Student: The target is the DUF473 domain-containing protein from Methanococcaceae, and the binder is a nanobody.
Target sequence: MKVVVLTGIAPEGISKLVNNHLYTFNLKNFTNIIAITSSLDIGDFVFLTEMPKEDTIPGTEGVIAQIKSLKIVTQKEKLPYNEETEYVIAKIQLEVVGYGACVEIMDSKELLPITATVKINSIYN
Starting binder, the first parent: QVQLVESGGGLVQAGGSLRLSCAASGSKIRNYDIGWYRQAPGKQRELVAAIDTDGDGTYADSVKGRFTLSRDNAKNTVYLQMNSLKPEDTAVYYCNVLSNPRYWGQGTQVTVSS

Predicted structure:
Amino acid sequence: MKVVVLTGIAPEGISKLVNNHLYTFNLKNFTNIIAITSSLDIGDFVFLTEMPKEDTIPGTEGVIAQIKSLKIVTQKEKLPYNEETEYVIAKIQLEVVGYGACVEIMDSKELLPITATVKINSIYN
Amino acid sequence: QVQLVESGGGLVQAGGSLRLSCAASGSKIRNYDIGWYRQAPGKQRELVAAIDTDGDGTYADSVKGRFTLSRDNAKNTVYLQMNSLKPEDTAVYYCNVLSNPRYWGQGTQVTVSS
Repeated sequence: MKVVVLTGIAPEGISKLVNNHLYTFNLKNFTNIIAITSSLDIGDFVFLTEMPKEDTIPGTEGVIAQIKSLKIVTQKEKLPYNEETEYVIAKIQLEVVGYGACVEIMDSKELLPITATVKINSIYN
Repeated sequence: QVQLVESGGGLVQAGGSLRLSCAASGSKIRNYDIGWYRQAPGKQRELVAAIDTDGDGTYADSVKGRFTLSRDNAKNTVYLQMNSLKPEDTAVYYCNVLSNPRYWGQGTQVTVSS
């Protein structure tokens, strides 16, 4: 199946998703934010891996999940010397569909989201 | 854009069999990974079986050994053979593409009586 890959996902979050079958991630990674804002919507499937983008290769194992809700929020962070910055958080609720592995990586351009062909190895039911 | 229409549902006694059809139009079904989903009343839609473009089938544990996917690319159709049906299999069954399944057909009702 051809899917967008969410890379660099914290192992603790993946463990919570796998154990509870439903979990909301707060994602700050720029590549994942671009994927969520440009390529993804509620009902789409995604492939999750703890591997960073540069280490996501054929054979990389991960979780296949479906988007249940999606929200983009802006937060402010106070810096020293009365400076402040804004940053984006994607709140994405995912439900486990199954497990699989990457077969082919189709988009590896720097800073852009990965799209991959994923072999489904098991379906969670 | 491919359009998919489900058919072949009905009422059957426990232990019986049905074959569901997923007929494609507007594109060739051979180009798509196809999933079968089901939705029972008050439950979320769940993926139960998937067939890739190579014809390899993957099944949820609840249906493994009882359900079989096949392709007929000449008829532009995917089939779900359902054997040893149980009352728990009662649902509306849908087929869709696995990549970006945004449009859903009406589905086909499967009812398994005890």
Every effect on binding here is presumably a reasonable guess from a structure prediction model, not a measured result. The first mutant carries T58Y in CDR2 and R102S in CDR3. What do the old residues do?

Tutor: The binder's Thr58 hydrogen-bonds to the backbone of target Ile120 and packs against target Ile120, Ser122 and Ile123. The binder's Arg102 forms a salt bridge with target Asp44. The mutant underperforms by a wide margin in silico, so the parent stays. The model settles on no reliable pose, so new contacts can't be read. Tyrosine may be too bulky where threonine sat, and serine has no charge to offer Asp44, but the pair can't be split.

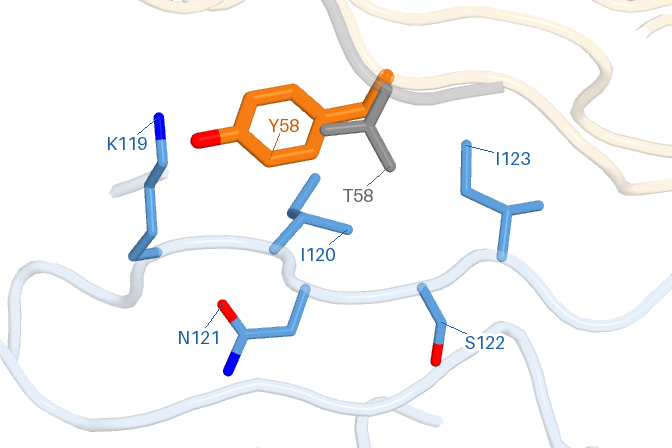
T58Y laid onto the parent's pose, with target Lys119, Ile120, Asn121, Ser122 and Ile123. Each close-up shows one of several predicted models, with close polar atoms joined by dashes; the discussion ignores those that don't recur across predictions.

Student: Next is D33W in CDR1 with R102F in CDR3. Arg102 has that salt bridge with target Asp44. What about Asp33?

Tutor: The binder's Asp33 hydrogen-bonds to the backbone of target Met1 and packs against that residue. This double mutant is a far poorer predicted binder, and the parent is kept. Its placement is again too uncertain to give contacts. Both edits swap a charged side chain for a large aromatic one, which plausibly costs the polar contacts at each site.

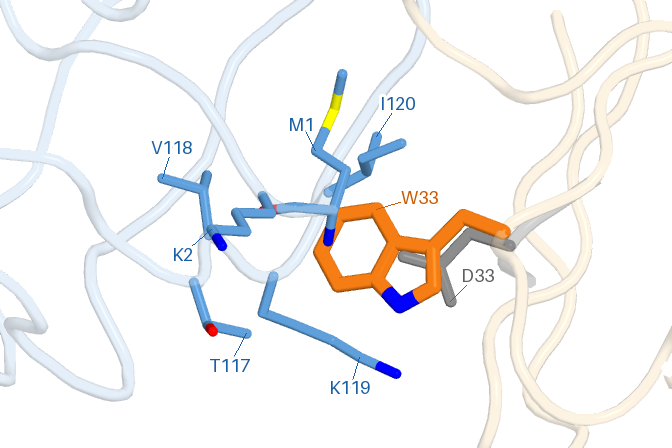
D33W laid onto the parent's pose, with target Met1, Lys2, Thr117, Val118, Lys119 and Ile120.

Student: Now D33L comes with N100D in CDR3. Asp33 has its Met1 contacts, but does Asn100 do much?

Tutor: Very little: the binder's Asn100 only grazes target Asp44. Together the edits are predicted to weaken binding severely, and the parent carries on. No trustworthy pose emerges. Leucine can't replace aspartate's hydrogen bond, and an aspartate at 100 would put negative charge near the target's own Asp44. Either could contribute.

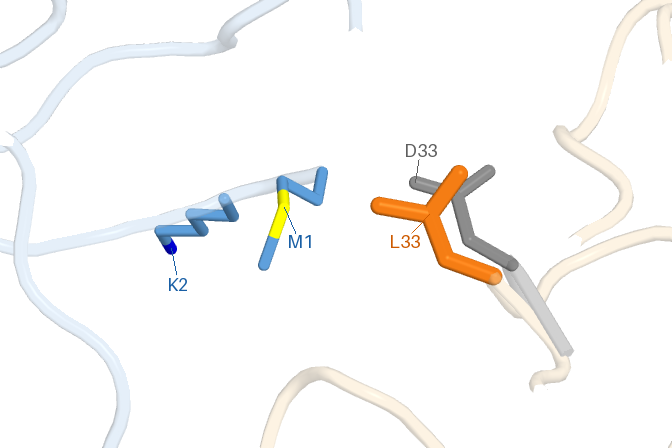
D33L laid onto the parent's pose, with target Met1 and Lys2.

Student: What if position 100 changes by itself, as N100P?

Tutor: The old asparagine has only that slight contact with target Asp44. Even so, N100P is predicted to be harmful, and the parent is unchanged. Pro100 touches Asp44 as lightly as asparagine did, but the neighboring Arg102 loses its salt bridge with Asp44. Proline is unusually rigid, so it may disturb the loop that holds the arginine.

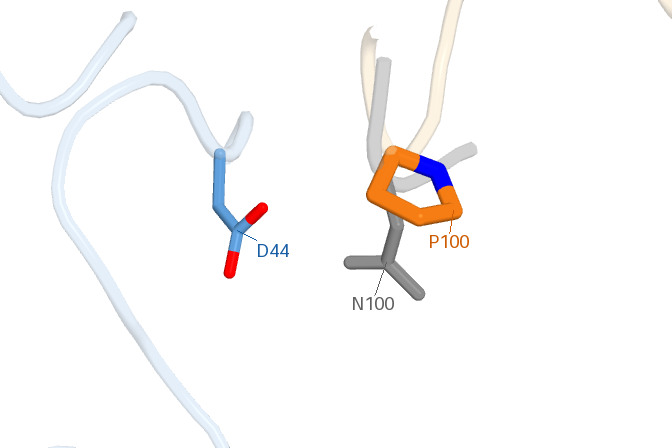
N100P beside target Asp44.

Student: Next, T58N in CDR2 joins P101I in CDR3. Thr58 bonds and packs along target Ile120 to Ile123. And Pro101?

Tutor: The binder's Pro101 lies near target Gly43 and Phe45, with only slight contact. The computed complex is strongly destabilized, so neither edit is kept. The pose is too doubtful to show what replaced the old contacts. Asparagine is polar but lacks threonine's methyl group, which may matter beside the isoleucines. How much P101I adds is unknown.

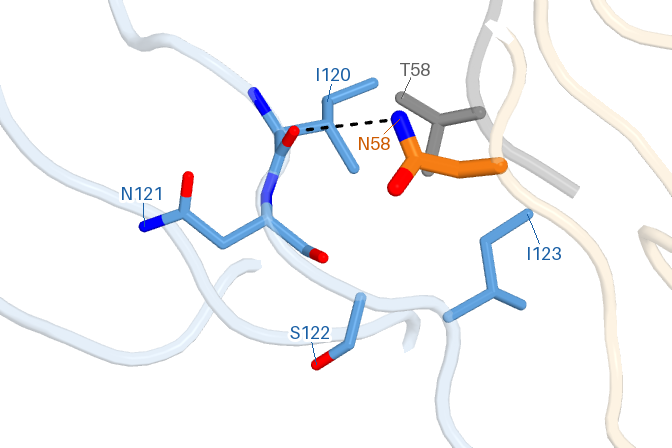
T58N with target Ile120, Asn121, Ser122 and Ile123.

Student: D56E in CDR2 looks conservative. It is paired with S99Q in CDR3. What do those two positions hold?

Tutor: The binder's Asp56 makes a salt bridge with target Lys119, and its Ser99 hydrogen-bonds to the backbone of target Lys2. The mutant is a poorer predicted binder, and the parent remains. Its contacts can't be read with confidence. Glutamate keeps the negative charge but is longer, and glutamine is much larger than serine; size may be the trouble at either site.

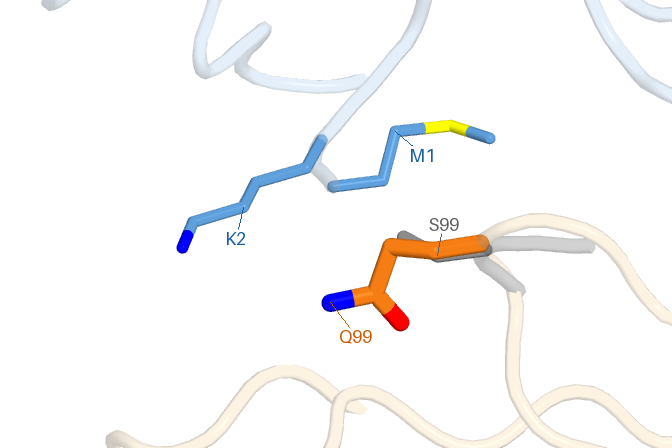
S99Q with target Met1 and Lys2.

Student: The next mutant strips Thr58 down with T58G and enlarges its neighbor with Y59W, both in CDR2. What does Tyr59 touch?

Tutor: Only the edge of target Ile123, while Thr58 has its hydrogen bond and packing. The pair is predicted to be very harmful, and the parent holds. No dependable pose comes out. Glycine has no side chain to bond or pack with, a likely loss, though Y59W may share the blame.

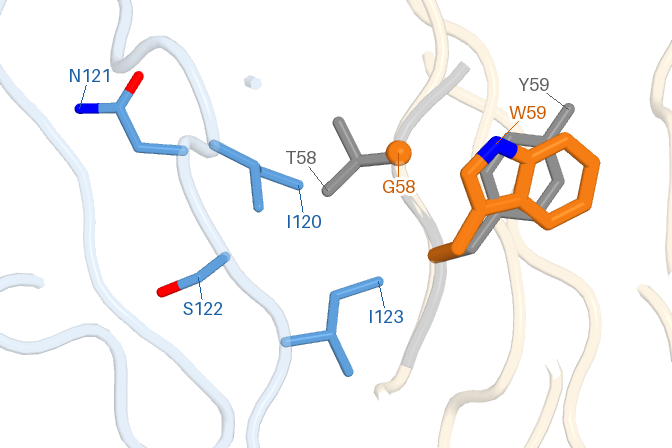
T58G and Y59W laid onto the parent's pose, with target Ile120, Asn121, Ser122 and Ile123.

Student: Here are two aspartates becoming glutamates: D33E in CDR1 and D52E in CDR2. Asp33 bonds to and packs on target Met1. What does Asp52 do?

Tutor: The binder's Asp52 makes a salt bridge with target Lys119. In silico, the mutant underperforms the parent, which stays in place. Glu33 still packs on Met1 but loses the hydrogen bond. Glu52 keeps its salt bridge and adds hydrogen bonds to the backbones of target Met1 and Ile120, and the binder's Asp54 also pairs with Lys119. So the contacts don't explain the result well; the lost bond at 33 is one candidate.

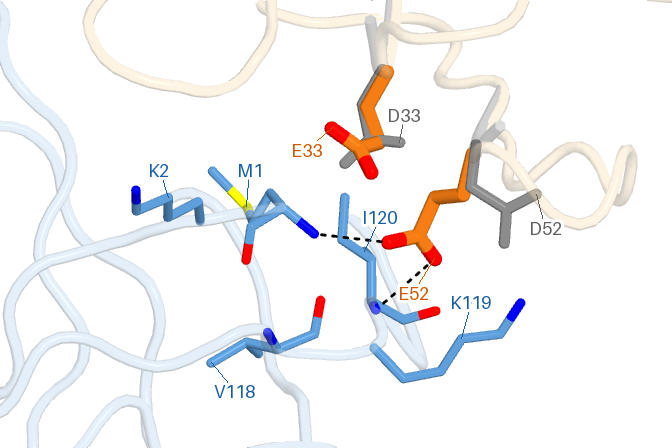
D52E and D33E with target Met1, Lys2, Val118, Lys119 and Ile120.

Student: Arg102 has changed only in company so far. What happens with R102L alone?

Tutor: The old arginine's salt bridge with target Asp44 is what's at stake. By itself, R102L is predicted to weaken binding greatly, and the parent keeps its arginine. The predicted pose is unreliable. Leucine is uncharged and can't pair with Asp44, a reason that would also fit the serine and phenylalanine mutants.

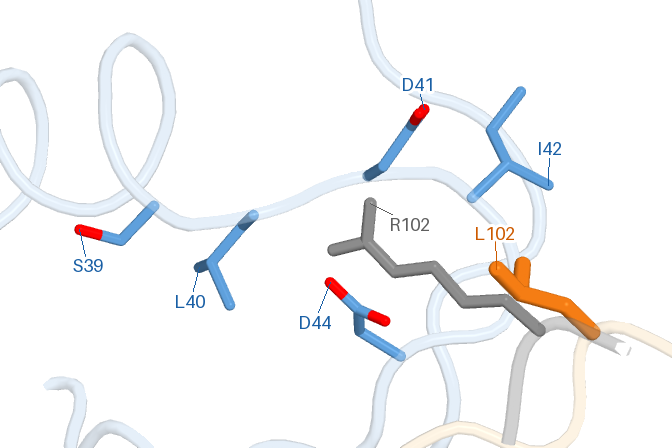
R102L with target Ser39, Leu40, Asp41, Ile42 and Asp44.

Student: D33W returns, now with S99L. That changes the Met1 contact in CDR1 and the Lys2 backbone contact in CDR3.

Tutor: This mutant is a much poorer predicted binder than the parent, which is retained. The model can't place it with confidence. Both new side chains are large and hydrophobic where smaller polar ones made hydrogen bonds, so both may hurt.

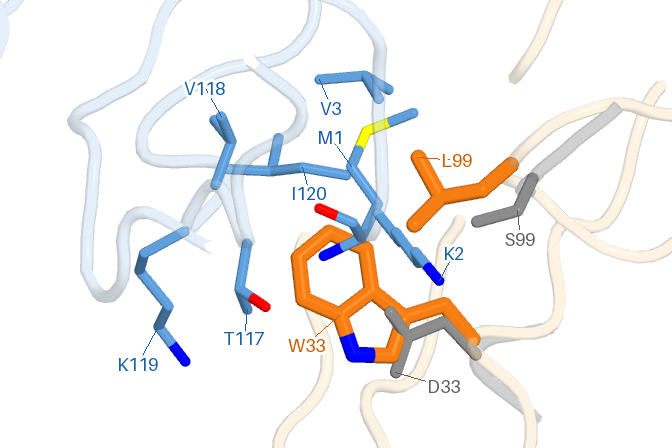
D33W and S99L laid onto the parent's pose, with target Met1, Lys2, Val3, Thr117, Val118, Lys119 and Ile120.

Student: And D33L without a partner?

Tutor: Asp33's hydrogen bond and packing at target Met1 are again what can change. The single edit is predicted to destabilize the complex badly, so Asp33 stays. No firm pose is available, but this mutant isolates the edit: D33L is enough to do great predicted harm without N100D. Leucine's lack of a polar group is the likely reason.

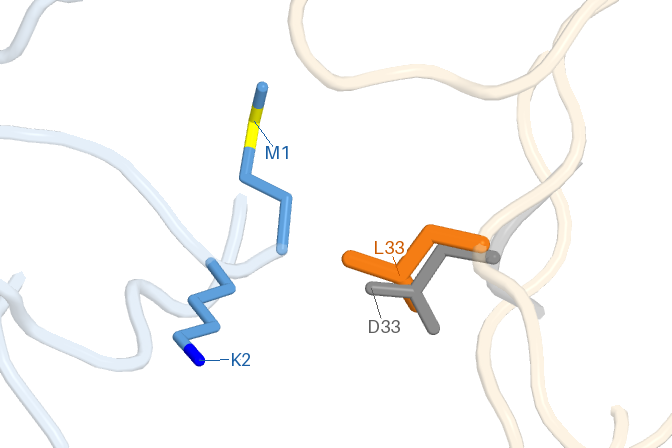
D33L laid onto the parent's pose, with target Met1 and Lys2.

Student: Back to Asn100, which only grazes target Asp44. Now it is N100R.

Tutor: N100R outperforms the parent in silico and becomes part of the new parent. Arg100 forms a salt bridge with target Asp44, a natural match of opposite charges. The binder's Glu46 loses its hydrogen bond to target Asn125, a loss the new charge pair appears to outweigh.

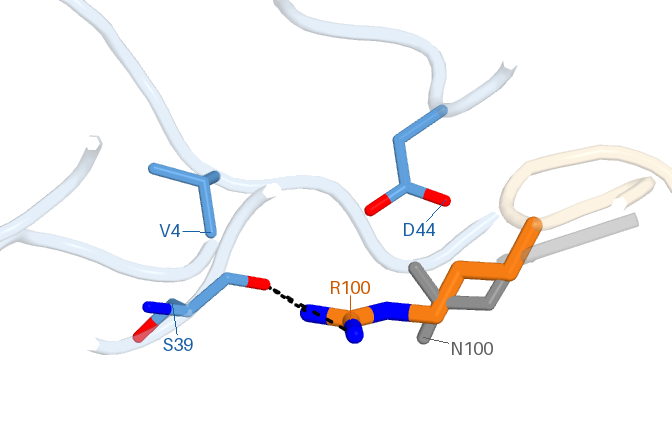
N100R with target Val4, Ser39 and Asp44.

Student: From this new parent, S99V comes with R100D. What does Ser99 do now?

Tutor: It hydrogen-bonds to the backbone of target Lys2, and its own backbone bonds to that of target Phe45. Arg100 has the new salt bridge with Asp44. The double mutant is predicted to weaken binding by a large margin, and the parent keeps both residues. Contacts in the mutant are too uncertain to list. R100D sets like charges near each other, a probable problem, though S99V may add to it.

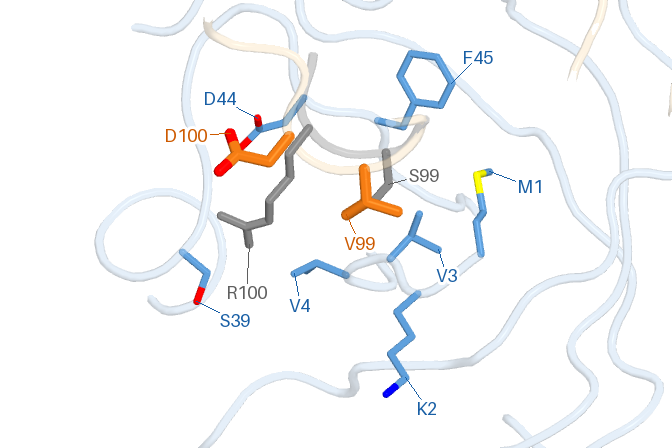
S99V and R100D laid onto the parent's pose, with target Met1, Lys2, Val3, Val4, Ser39, Asp44 and Phe45.

Student: D56E appears again, this time with S99K. The old residues are the Lys119 salt bridge in CDR2 and the Lys2 and Phe45 bonds in CDR3.

Tutor: The pair is predicted to be highly harmful, so the parent is untouched. The pose can't be trusted. Lysine is long and positively charged, and target Lys2 is nearby, so crowding or repulsion may be involved. D56E still hasn't been separated from a change at 99.

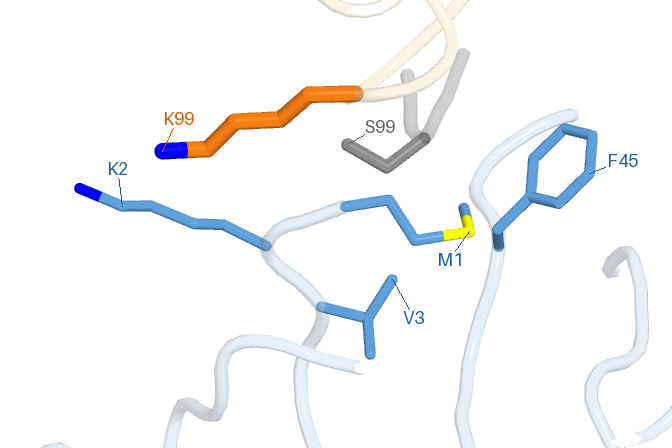
S99K with target Met1, Lys2, Val3 and Phe45.

Student: What does L98F do in CDR3?

Tutor: The binder's Leu98 packs against target Met1, Phe45 and Ile120. With phenylalanine there, the mutant underperforms heavily in silico, and leucine stays. Phe98 packs on the same three residues, but Ser99 loses its bonds to Lys2 and Phe45, and Pro101 loses its packing on Phe45. Arg102 shifts to the backbone of target Gly43 and to Phe45. The bulkier ring probably displaces the loop.

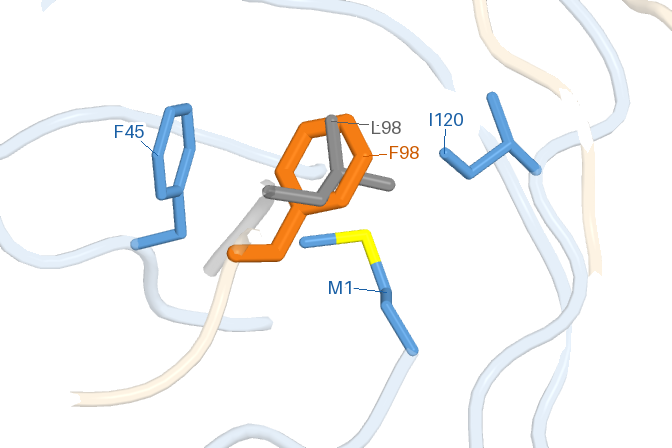
L98F with target Met1, Phe45 and Ile120.

Student: Another D33W, paired with R100I. Asp33 packs on target Met1 in this parent, and Arg100 pairs with Asp44.

Tutor: It is a far poorer predicted binder, and the parent survives intact. No reliable contacts can be given. Isoleucine can't form the salt bridge, and tryptophan is far bulkier than aspartate. The two effects remain entangled.

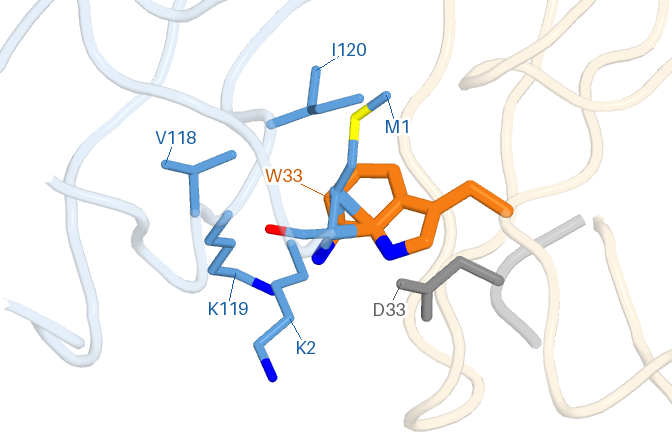
D33W with target Met1, Lys2, Val118, Lys119 and Ile120.

Student: Y59L in CDR2 now joins S99G in CDR3. Tyr59 barely reaches target Ile123, while Ser99 bonds to the backbones of Lys2 and Phe45.

Tutor: Together they are predicted to strengthen binding, and both enter the parent. Leu59 makes the same light contact with Ile123. Gly99 gives up the Lys2 bond but keeps the backbone pairing with Phe45. Glycine's small size may suit this tight spot, which would fit the failures of the larger residues tried there, but Y59L could also be helping.

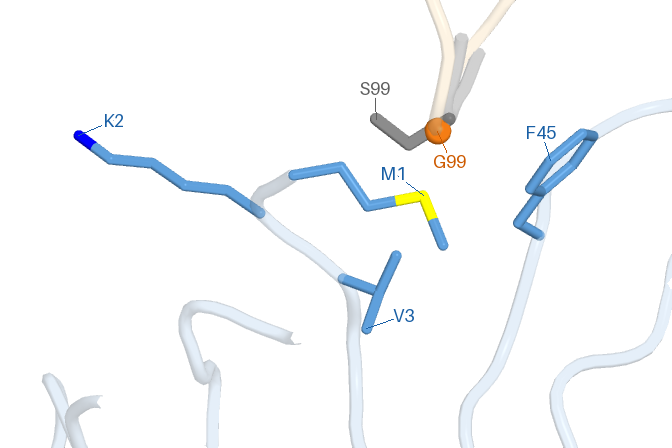
S99G with target Met1, Lys2, Val3 and Phe45.

Student: Then D52H in CDR2 with R102V in CDR3. Each old residue has a salt bridge, Asp52 with target Lys119 and Arg102 with target Asp44.

Tutor: Despite that, the mutant is a better predicted binder, and both edits are carried forward. His52 packs on Lys119 and hydrogen-bonds to the backbone of Ile120. Val102 has no steady target contact. The binder's Asp54 gains a salt bridge with Lys119, Arg100 gains one with Asp44, and Pro101 packs on Gly43. Some contacts of Tyr37, Thr58 and Ser62 disappear. Other charged residues seem to cover for the two that left, but the edits' separate shares are unknown.

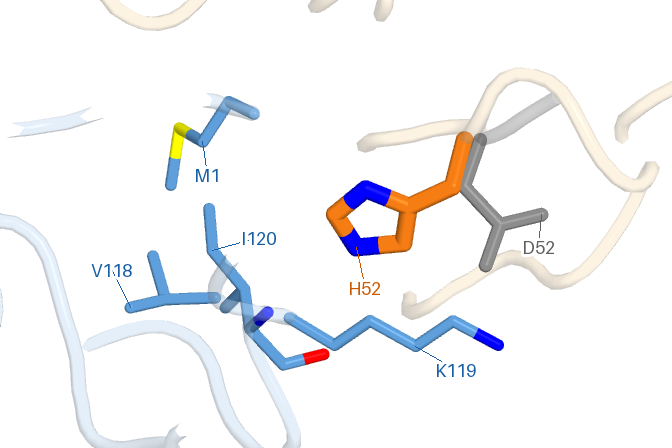
D52H with target Met1, Val118, Lys119 and Ile120.

Student: With histidine in the parent, what about H52V?

Tutor: His52 has its packing on target Lys119 and its bond to the backbone of Ile120. H52V is predicted to destabilize the complex markedly, so histidine stays. Val52 packs on target Met1 instead, and both Asp54 and Asp56 lose their salt bridges with Lys119. Valine has no polar group to replace histidine's hydrogen bond, which probably contributes.

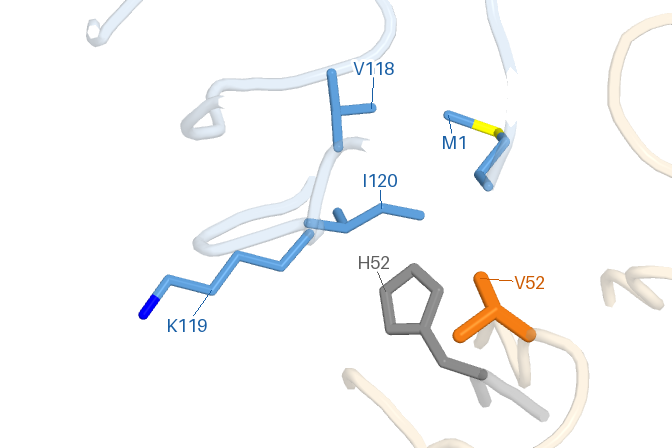
H52V with target Met1, Val118, Lys119 and Ile120.

Student: Which design is the overall best, then?

Tutor: The parent that H52V was made from. It carries D52H, Y59L, S99G, N100R and R102V, and it outperforms the starting design by a wide margin in silico.
Final binder: QVQLVESGGGLVQAGGSLRLSCAASGSKIRNYDIGWYRQAPGKQRELVAAIHTDGDGTLADSVKGRFTLSRDNAKNTVYLQMNSLKPEDTAVYYCNVLGRPVYWGQGTQVTVSS

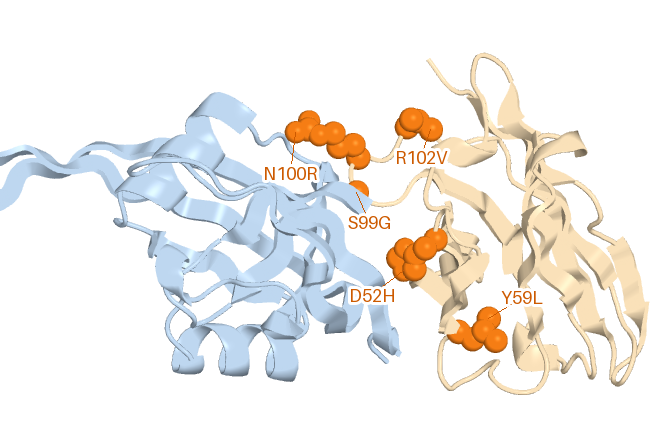
The whole final complex, target pale blue and binder pale orange, with the side chains that differ from the start as orange spheres.

Student: So what does this target want from a binder?

Tutor: The predictions favor matching its charges. Target Asp44 calls for a positive side chain, and Arg100 provides it; N100R is the clearest gain because it was tried alone. Arg102 mattered while position 100 was asparagine, but valine is tolerated there once Arg100 is present, at least alongside D52H. Target Lys119 calls for negative side chains, now Asp54 and Asp56. Lengthening Asp56 to glutamate appears only in losing pairs, so that warning is tentative.

Student: And the remaining positions?

Tutor: Keep Asp33, which bonds to the backbone of target Met1: leucine alone does great predicted harm, and tryptophan and glutamate appear only in losing mutants. Keep Thr58, small with both a polar and a greasy side, near Ile120, Ser122 and Ile123; tyrosine, asparagine and glycine all fail, though always in pairs. At 52, favor a polar side chain that can reach Ile120's backbone, as histidine does, and avoid valine. Glutamate reaches it too, but its mutant also changed Asp33.

Student: What about the rest of CDR3?

Tutor: Keep Leu98 against Phe45, since phenylalanine seems to upset the loop. At 99, stay small: glycine is in a winning pair, while glutamine, leucine, valine and lysine are all in losing ones. At 100, avoid proline, and probably aspartate and isoleucine. Position 59 touches little; leucine is acceptable there, and tryptophan is unproven. In short, the predictions favor opposite charges at Asp44 and Lys119, compact residues where the loops sit close, and caution about adding bulk.